# Mutations in a nanobody designed against a bacterial CRISPR-associated protein

Target, a bacterial CRISPR-associated protein: MVRQVYSEMERCHSNKNTTWFVTRHAGAQEWAFDEGLKVDQVVDHLDTDEVKKGDIVIGSLPVNMVASLNEKGVRYFHLILQIPREMRGKHLSADRMRSFGARIEEYVVVKRTKKIVDNDINENFAR

Starting nanobody, numbered sequentially along the chain: QVQLVESGGGLVQAGGTLKLSCAASGSTSSISIMAWYRQAPGKQRELVASISIIGGTDYADSVKGRFTISKDNAENTLYLRMNSLKPEDTAVYYCKARVSSRGGRYDYWGQGTQVTVSS

A model of the two together, with the target as the first chain:
């Protein structure tokens, strides 16, 4: 009870926006703390319906999901790691994340749509 | 691989305002956090404010509400706006950048800029 109440109070008091870290790495929370990243939620799986405009998402998401988040006004930071073949699929400690060069970079992904074709067809532009 | 150059220090009366700048150059894409530290004579260097790559900020209790850290990512320049300055804020102010890369984490420091607040 007290722990849950404190968490909710801190969120309401200090920050309207949520920073999400989408990762299965066991060391993610410790790594983020060591990097000076204030992360509100560490989740294995992102529910995009819970992500609001102004939120920040850190992870290794598919480009189509990143594009959808960006369209909602959500900032996306990609987690970059150079994971050796024998370590792929494993849940990394903070030390392993650091040794494999973990860092984040911000990206904006824009979906290219065929609906521009209707606006670019000369028949439709003759207005 | 990162060079930091501070500017904007000087002498100011109590209650005054200064804006410090720190220009970062070199391999800046791997910077994970930037910060301002200060060191008064005979005291340990202390954290004043920090800003992460995602924009999260942190402040020492002694400067909360008076100081504002910010960063211009396009210019790779860190700022510290200092309002309502007090004689206790007199110190050499240092810019710090932490770089996270393969092989570890490295801290880079500027040369410092003197801030003197007269009563």

All structures and effects described here were computed, and none was checked by experiment.

## S32E

In the starting nanobody, the first parent sequence, Ser32 of CDR1 formed a hydrogen bond with target Glu35. Replacing it with glutamate was predicted to destabilize the complex severely. The mutant had no reliable binding pose, possibly because a hydrogen-bond donor had become a negative charge facing another carboxylate.

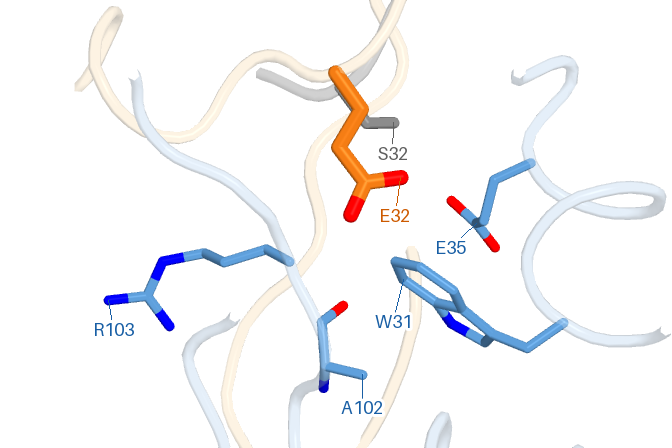
S32E near target Trp31, Glu35, Ala102 and Arg103, with the old side chain gray, the new one orange and target residues blue. Only one of the repeated predictions is pictured each time, with dashes for its possible hydrogen bonds; a bond that most other predictions lack is treated as absent in the text.

## I53Q, I54M and R105K

In CDR2, Ile53 rested against target Ile104, and Ile54 against target Leu37, Ile56 and Phe77. Arg105 of CDR3 bonded to the target's Asp34 backbone and Glu35 carboxylate, while lying against the like-charged target Arg98. Predicted affinity fell sharply when all three were replaced. No dependable pose emerged, and disturbed hydrophobic packing could not be separated from loss of the arginine.

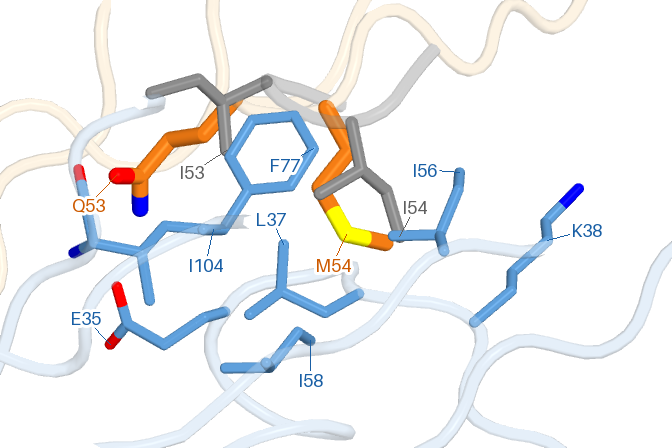
I54M and I53Q with target Glu35, Leu37, Lys38, Ile56, Ile58, Phe77 and Ile104.

## S100Y

Ser100 of CDR3 also hydrogen-bonded to target Glu35. The tyrosine mutant was a poorer predicted binder. Its placement was uncertain, but the ring may have been too bulky to put a hydroxyl where serine had.

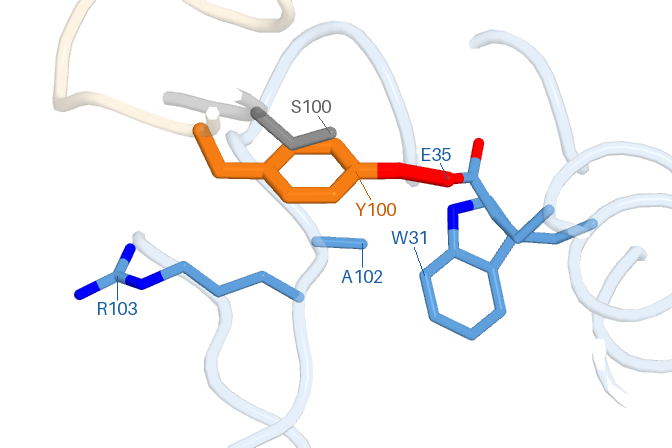
S100Y with target Trp31, Glu35, Ala102 and Arg103.

## S52W, I54W and S100Y

Ser52 of CDR2 grazed target Gly36 and Leu37, Ile54 occupied the hydrophobic patch around target Phe77, and Ser100 bonded to target Glu35. With aromatic residues at all three positions, predicted binding was much weaker. The complex could not be modelled reliably. The loss exceeded that of S100Y alone, suggesting that one or both tryptophans crowded the interface.

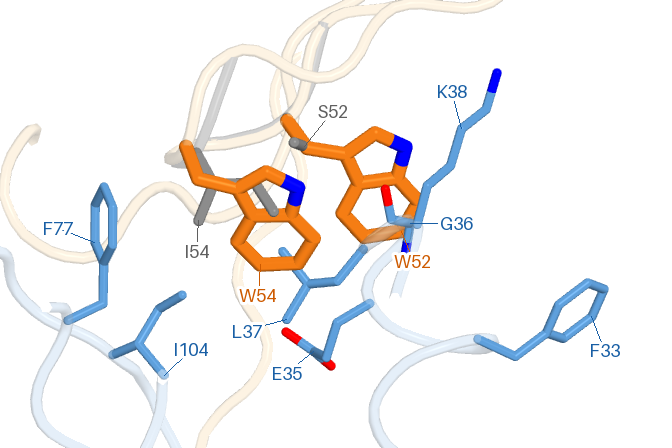
I54W and S52W, laid onto the parent's pose, with target Phe33, Glu35, Gly36, Leu37, Lys38, Phe77 and Ile104.

## I33S

Ile33 of CDR1 made only marginal contact with target Glu35 and Gly36. Serine left predicted affinity essentially unchanged, and the parent sequence was retained. Ser33 had no persistent target contact. Elsewhere, binder Arg105 gained packing against target Asp34, while binder Arg102 lost its packing against target Gln82. The isoleucine apparently contributed little.

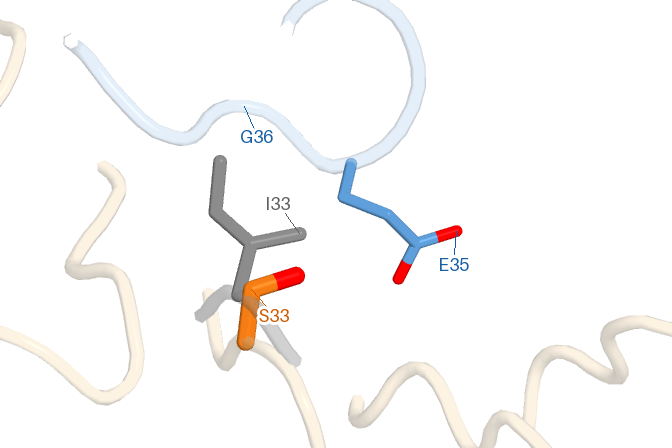
I33S with target Glu35 and Gly36.

## S30Y

Ser30 of CDR1 lightly brushed target Arg103. Predicted affinity was lower with tyrosine. No trustworthy pose was obtained, and the slight original contact did not explain the decrease.

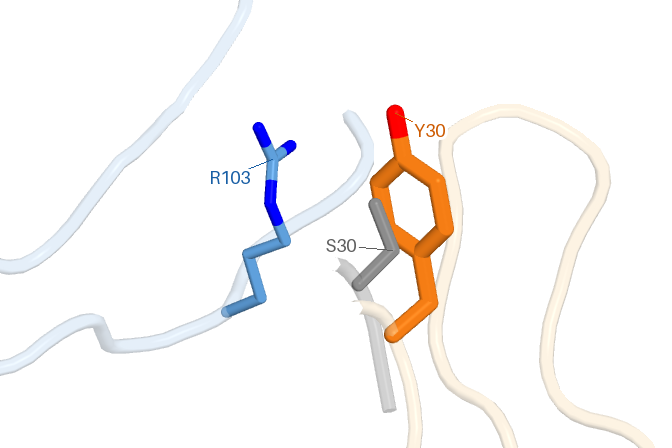
S30Y with target Arg103.

## T57K

Thr57 of CDR2 used its backbone to hydrogen-bond with target Lys38. The lysine mutant was about as good a predicted binder as the parent sequence and was not adopted. Lys57 only grazed target Lys38, so the hydrogen bond seemed dispensable.

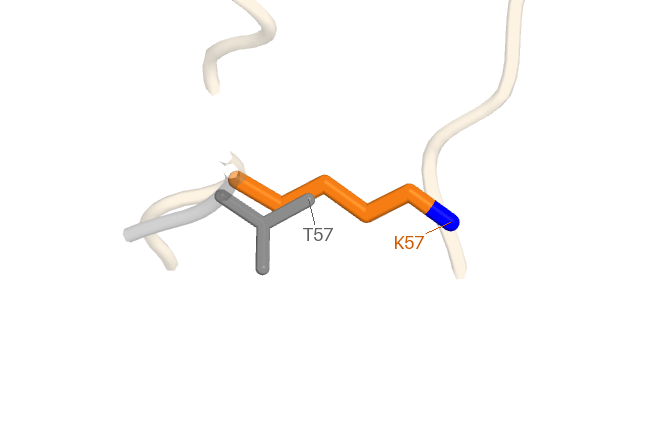
T57K, with no target residue close enough to be drawn.

## S101V

Ser101 of CDR3 skimmed target Arg98 and Gly101. Valine made no appreciable difference to predicted binding, and the parent sequence stayed in place. Val101 formed no lasting target contact, which probably left its added hydrophobic surface unused.

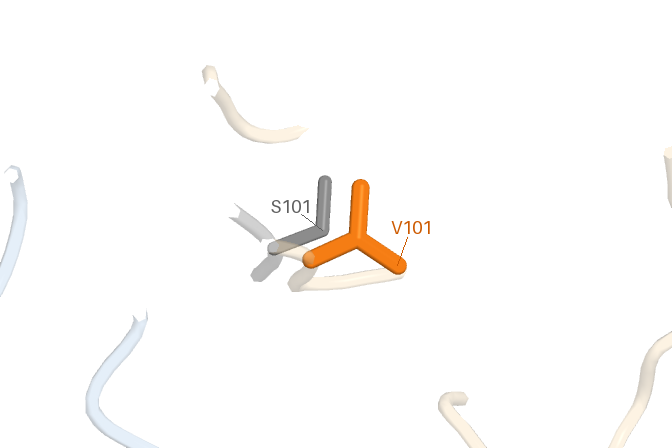
S101V, with no target residue near enough to be shown.

## I53L, I54F and D58E

The two CDR2 isoleucines covered target Leu37, Ile56, Phe77 and Ile104, while nearby Asp58 just reached target Lys38. Together, the three mutations were predicted to destabilize the complex greatly. The mutant could not be positioned with confidence. Because hydrophobicity and charge were preserved, side-chain shape or size was the likely cause, although no single mutation could be blamed.

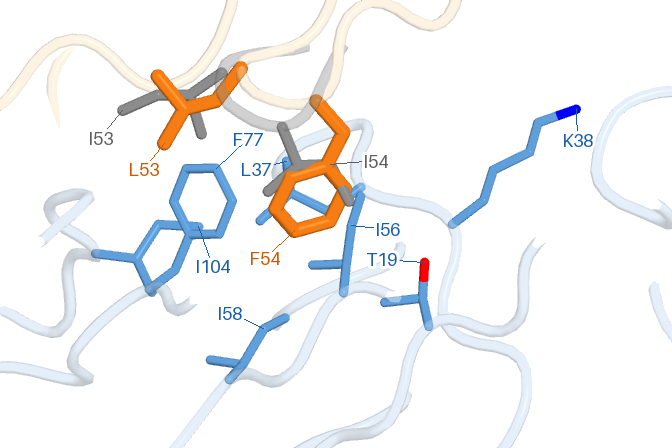
I54F and I53L with target Thr19, Leu37, Lys38, Ile56, Ile58, Phe77 and Ile104.

## S32Q

Binder Ser32, hydrogen-bonded to target Glu35, was next changed to glutamine. Predicted affinity increased, and this mutant became the parent sequence. Gln32 gave up the Glu35 bond but lay along target Arg103 and hydrogen-bonded to the backbone of target Ile104. Its length probably brought this strand within reach. Glutamate was similar in length, so the contrast with S32E pointed to the value of a neutral amide able to donate a hydrogen bond.

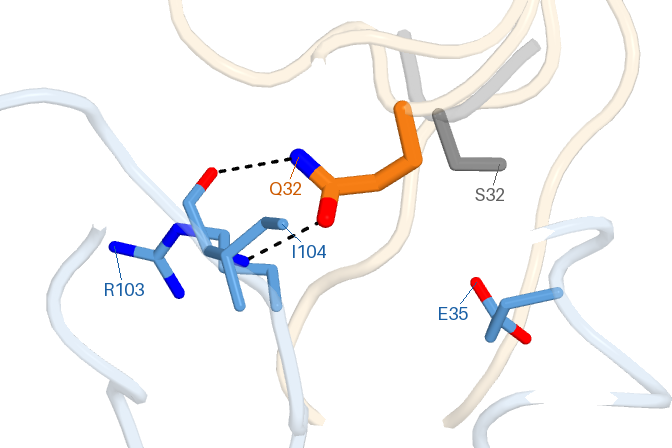
S32Q with target Glu35, Arg103 and Ile104.

## S30N, Q32I and I53T

Binder Ser30 and Gln32 both contacted target Arg103, Gln32 also bonded to the target Ile104 backbone, and binder Ile53 met the Ile104 side chain. Predicted binding was far weaker for the triple mutant, which lacked a well-defined pose. Isoleucine could not reproduce the glutamine's hydrogen bond, and threonine offered less nonpolar surface; either may have contributed.

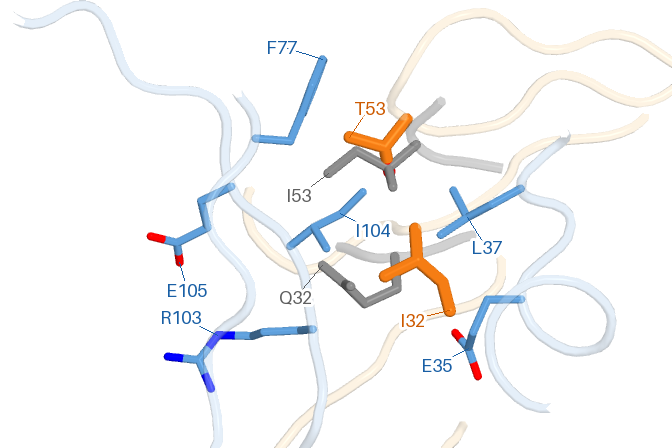
Q32I and I53T with target Glu35, Leu37, Phe77, Arg103, Ile104 and Glu105.

## I53P

Binder Ile53, which leaned on target Ile104, was replaced with proline alone. This mutation was predicted to stabilize the complex and was carried into the parent sequence. Pro53 kept the Ile104 contact and also reached target Leu37. The compact ring may have fitted the patch better or stiffened CDR2 in a suitable conformation.

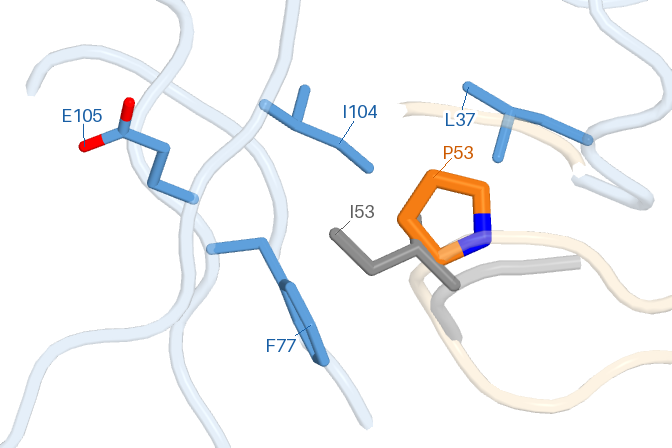
I53P with target Leu37, Phe77, Ile104 and Glu105.

## I33Y, I54L and R102S

Binder Ile33 sat at the fringe of target Glu35 and Gly36, Ile54 now contacted target Leu37, Ile56, Ile58 and Phe77, and Arg102 of CDR3 lay against target Gln82. The triple mutant had much lower predicted affinity. Tyr33 grazed target Glu35, Leu54 traded target Ile56 for Ile104, and Ser102 made only faint contact with target Gln82, Ser99 and Gly101. Altered packing at position 54 was a plausible cause, but these modest changes did not clearly account for so large a loss.

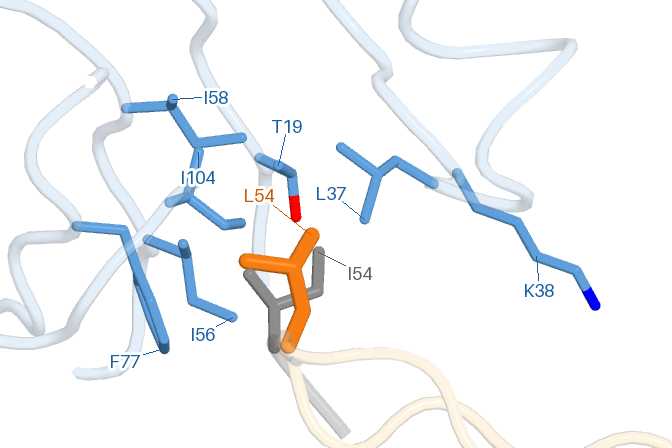
I54L with target Thr19, Leu37, Lys38, Ile56, Ile58, Phe77 and Ile104.

## G56D

Gly56 of CDR2 had no consistent contact with the target. Predicted affinity stayed about level with aspartate, so the parent sequence was kept. Asp56 nevertheless settled against target Lys38 and hydrogen-bonded to its backbone. The cost of desolvating a carboxylate, or of losing glycine's backbone freedom, may have offset these contacts.

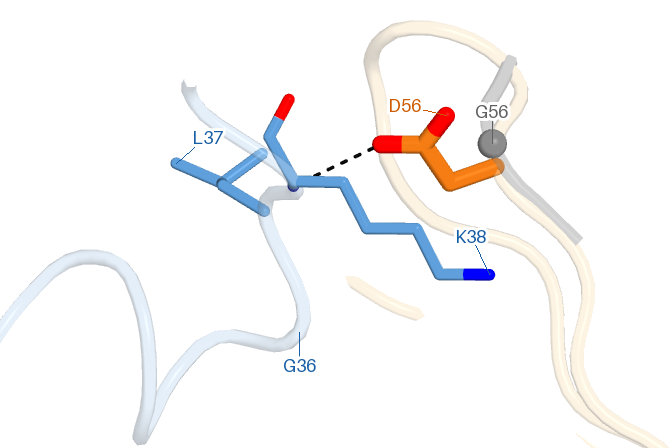
G56D with target Gly36, Leu37 and Lys38.

## I33L, G56D and R102S

Binder Ile33 bordered target Glu35 and Gly36, Gly56 lacked a stable partner, and Arg102 rested on target Gln82. Predicted binding was stronger with all three mutations, which entered the parent sequence together. Leu33 remained peripheral, Asp56 again engaged target Lys38, and Ser102 held the Gln82 contact. The pose shifted, and a backbone hydrogen bond between binder Gly103 and target Ser99 disappeared.

Since G56D alone had been neutral, the gain probably required at least one of the other mutations, perhaps through the new pose. The tolerance of R102S here also suggested that I33Y or I54L had contributed to the earlier loss.

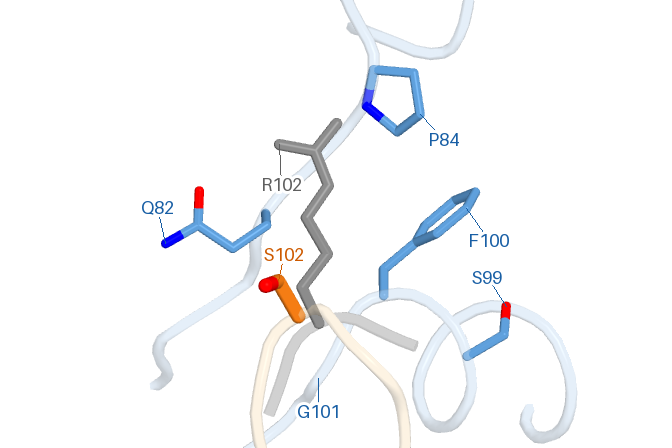
R102S with target Gln82, Pro84, Ser99, Phe100 and Gly101.

## R98E

The binder's own Arg98, in CDR3, hydrogen-bonded to the backbone of target Asp34 and formed a salt bridge with target Glu35. Reversing its charge caused a large decrease in predicted affinity, and the mutation was discarded. No credible pose remained, consistent with repulsion from the two acidic target residues.

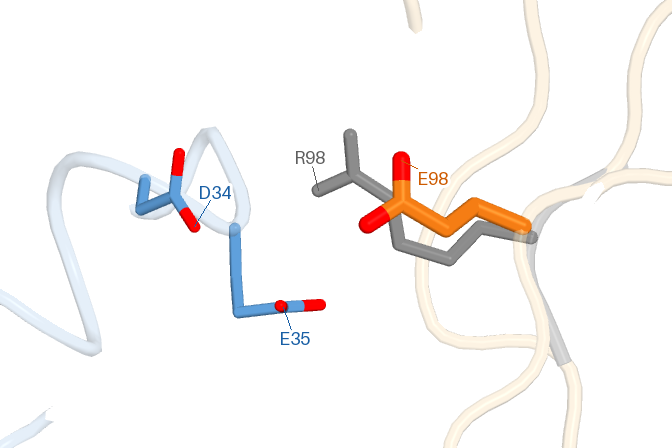
R98E, laid onto the parent's pose, with target Asp34 and Glu35.

## Final design and requirements of the target

The best design carried S32Q, I33L, I53P, G56D and R102S. It had a confidently modelled interface and much higher predicted affinity than the starting nanobody.

Final sequence: QVQLVESGGGLVQAGGTLKLSCAASGSTSSIQLMAWYRQAPGKQRELVASISPIGDTDYADSVKGRFTISKDNAENTLYLRMNSLKPEDTAVYYCKARVSSSGGRYDYWGQGTQVTVSS

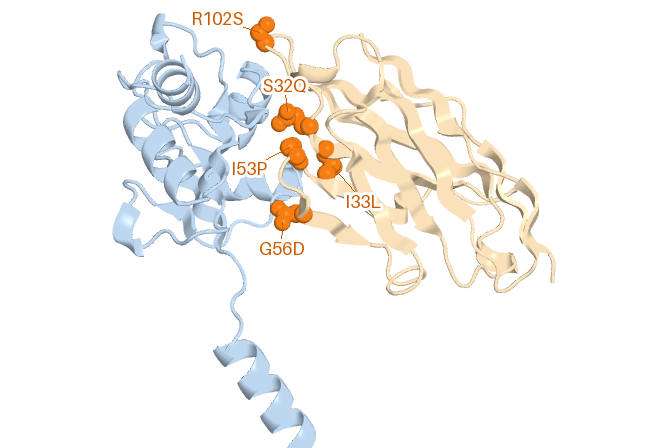
The final complex, with the target pale blue, the binder pale orange and side chains that differ from the start as orange spheres.

The predictions favored positive charge opposite target Asp34 and Glu35, supplied by binder Arg98 and Arg105, although only Arg98 was mutated on its own. At position 32, they favored a long, neutral amide able to reach target Arg103 and the Ile104 backbone. The target's hydrophobic patch was best served by a compact proline at binder position 53, against Ile104, and isoleucine at 54, against Leu37, Ile56 and Phe77. Every mutant that replaced Ile54 was a much poorer predicted binder, though each carried other mutations.

At the edges, binder Asp56 and Thr57 engaged target Lys38, and a small serine at 102 sufficed against target Gln82. Binder positions 33, 57 and 101 tolerated some variation. The predictions disfavored acidic residues at binder positions 32 and 98, tyrosine at 30 or 100, and combinations that placed bulky aromatic residues in CDR2.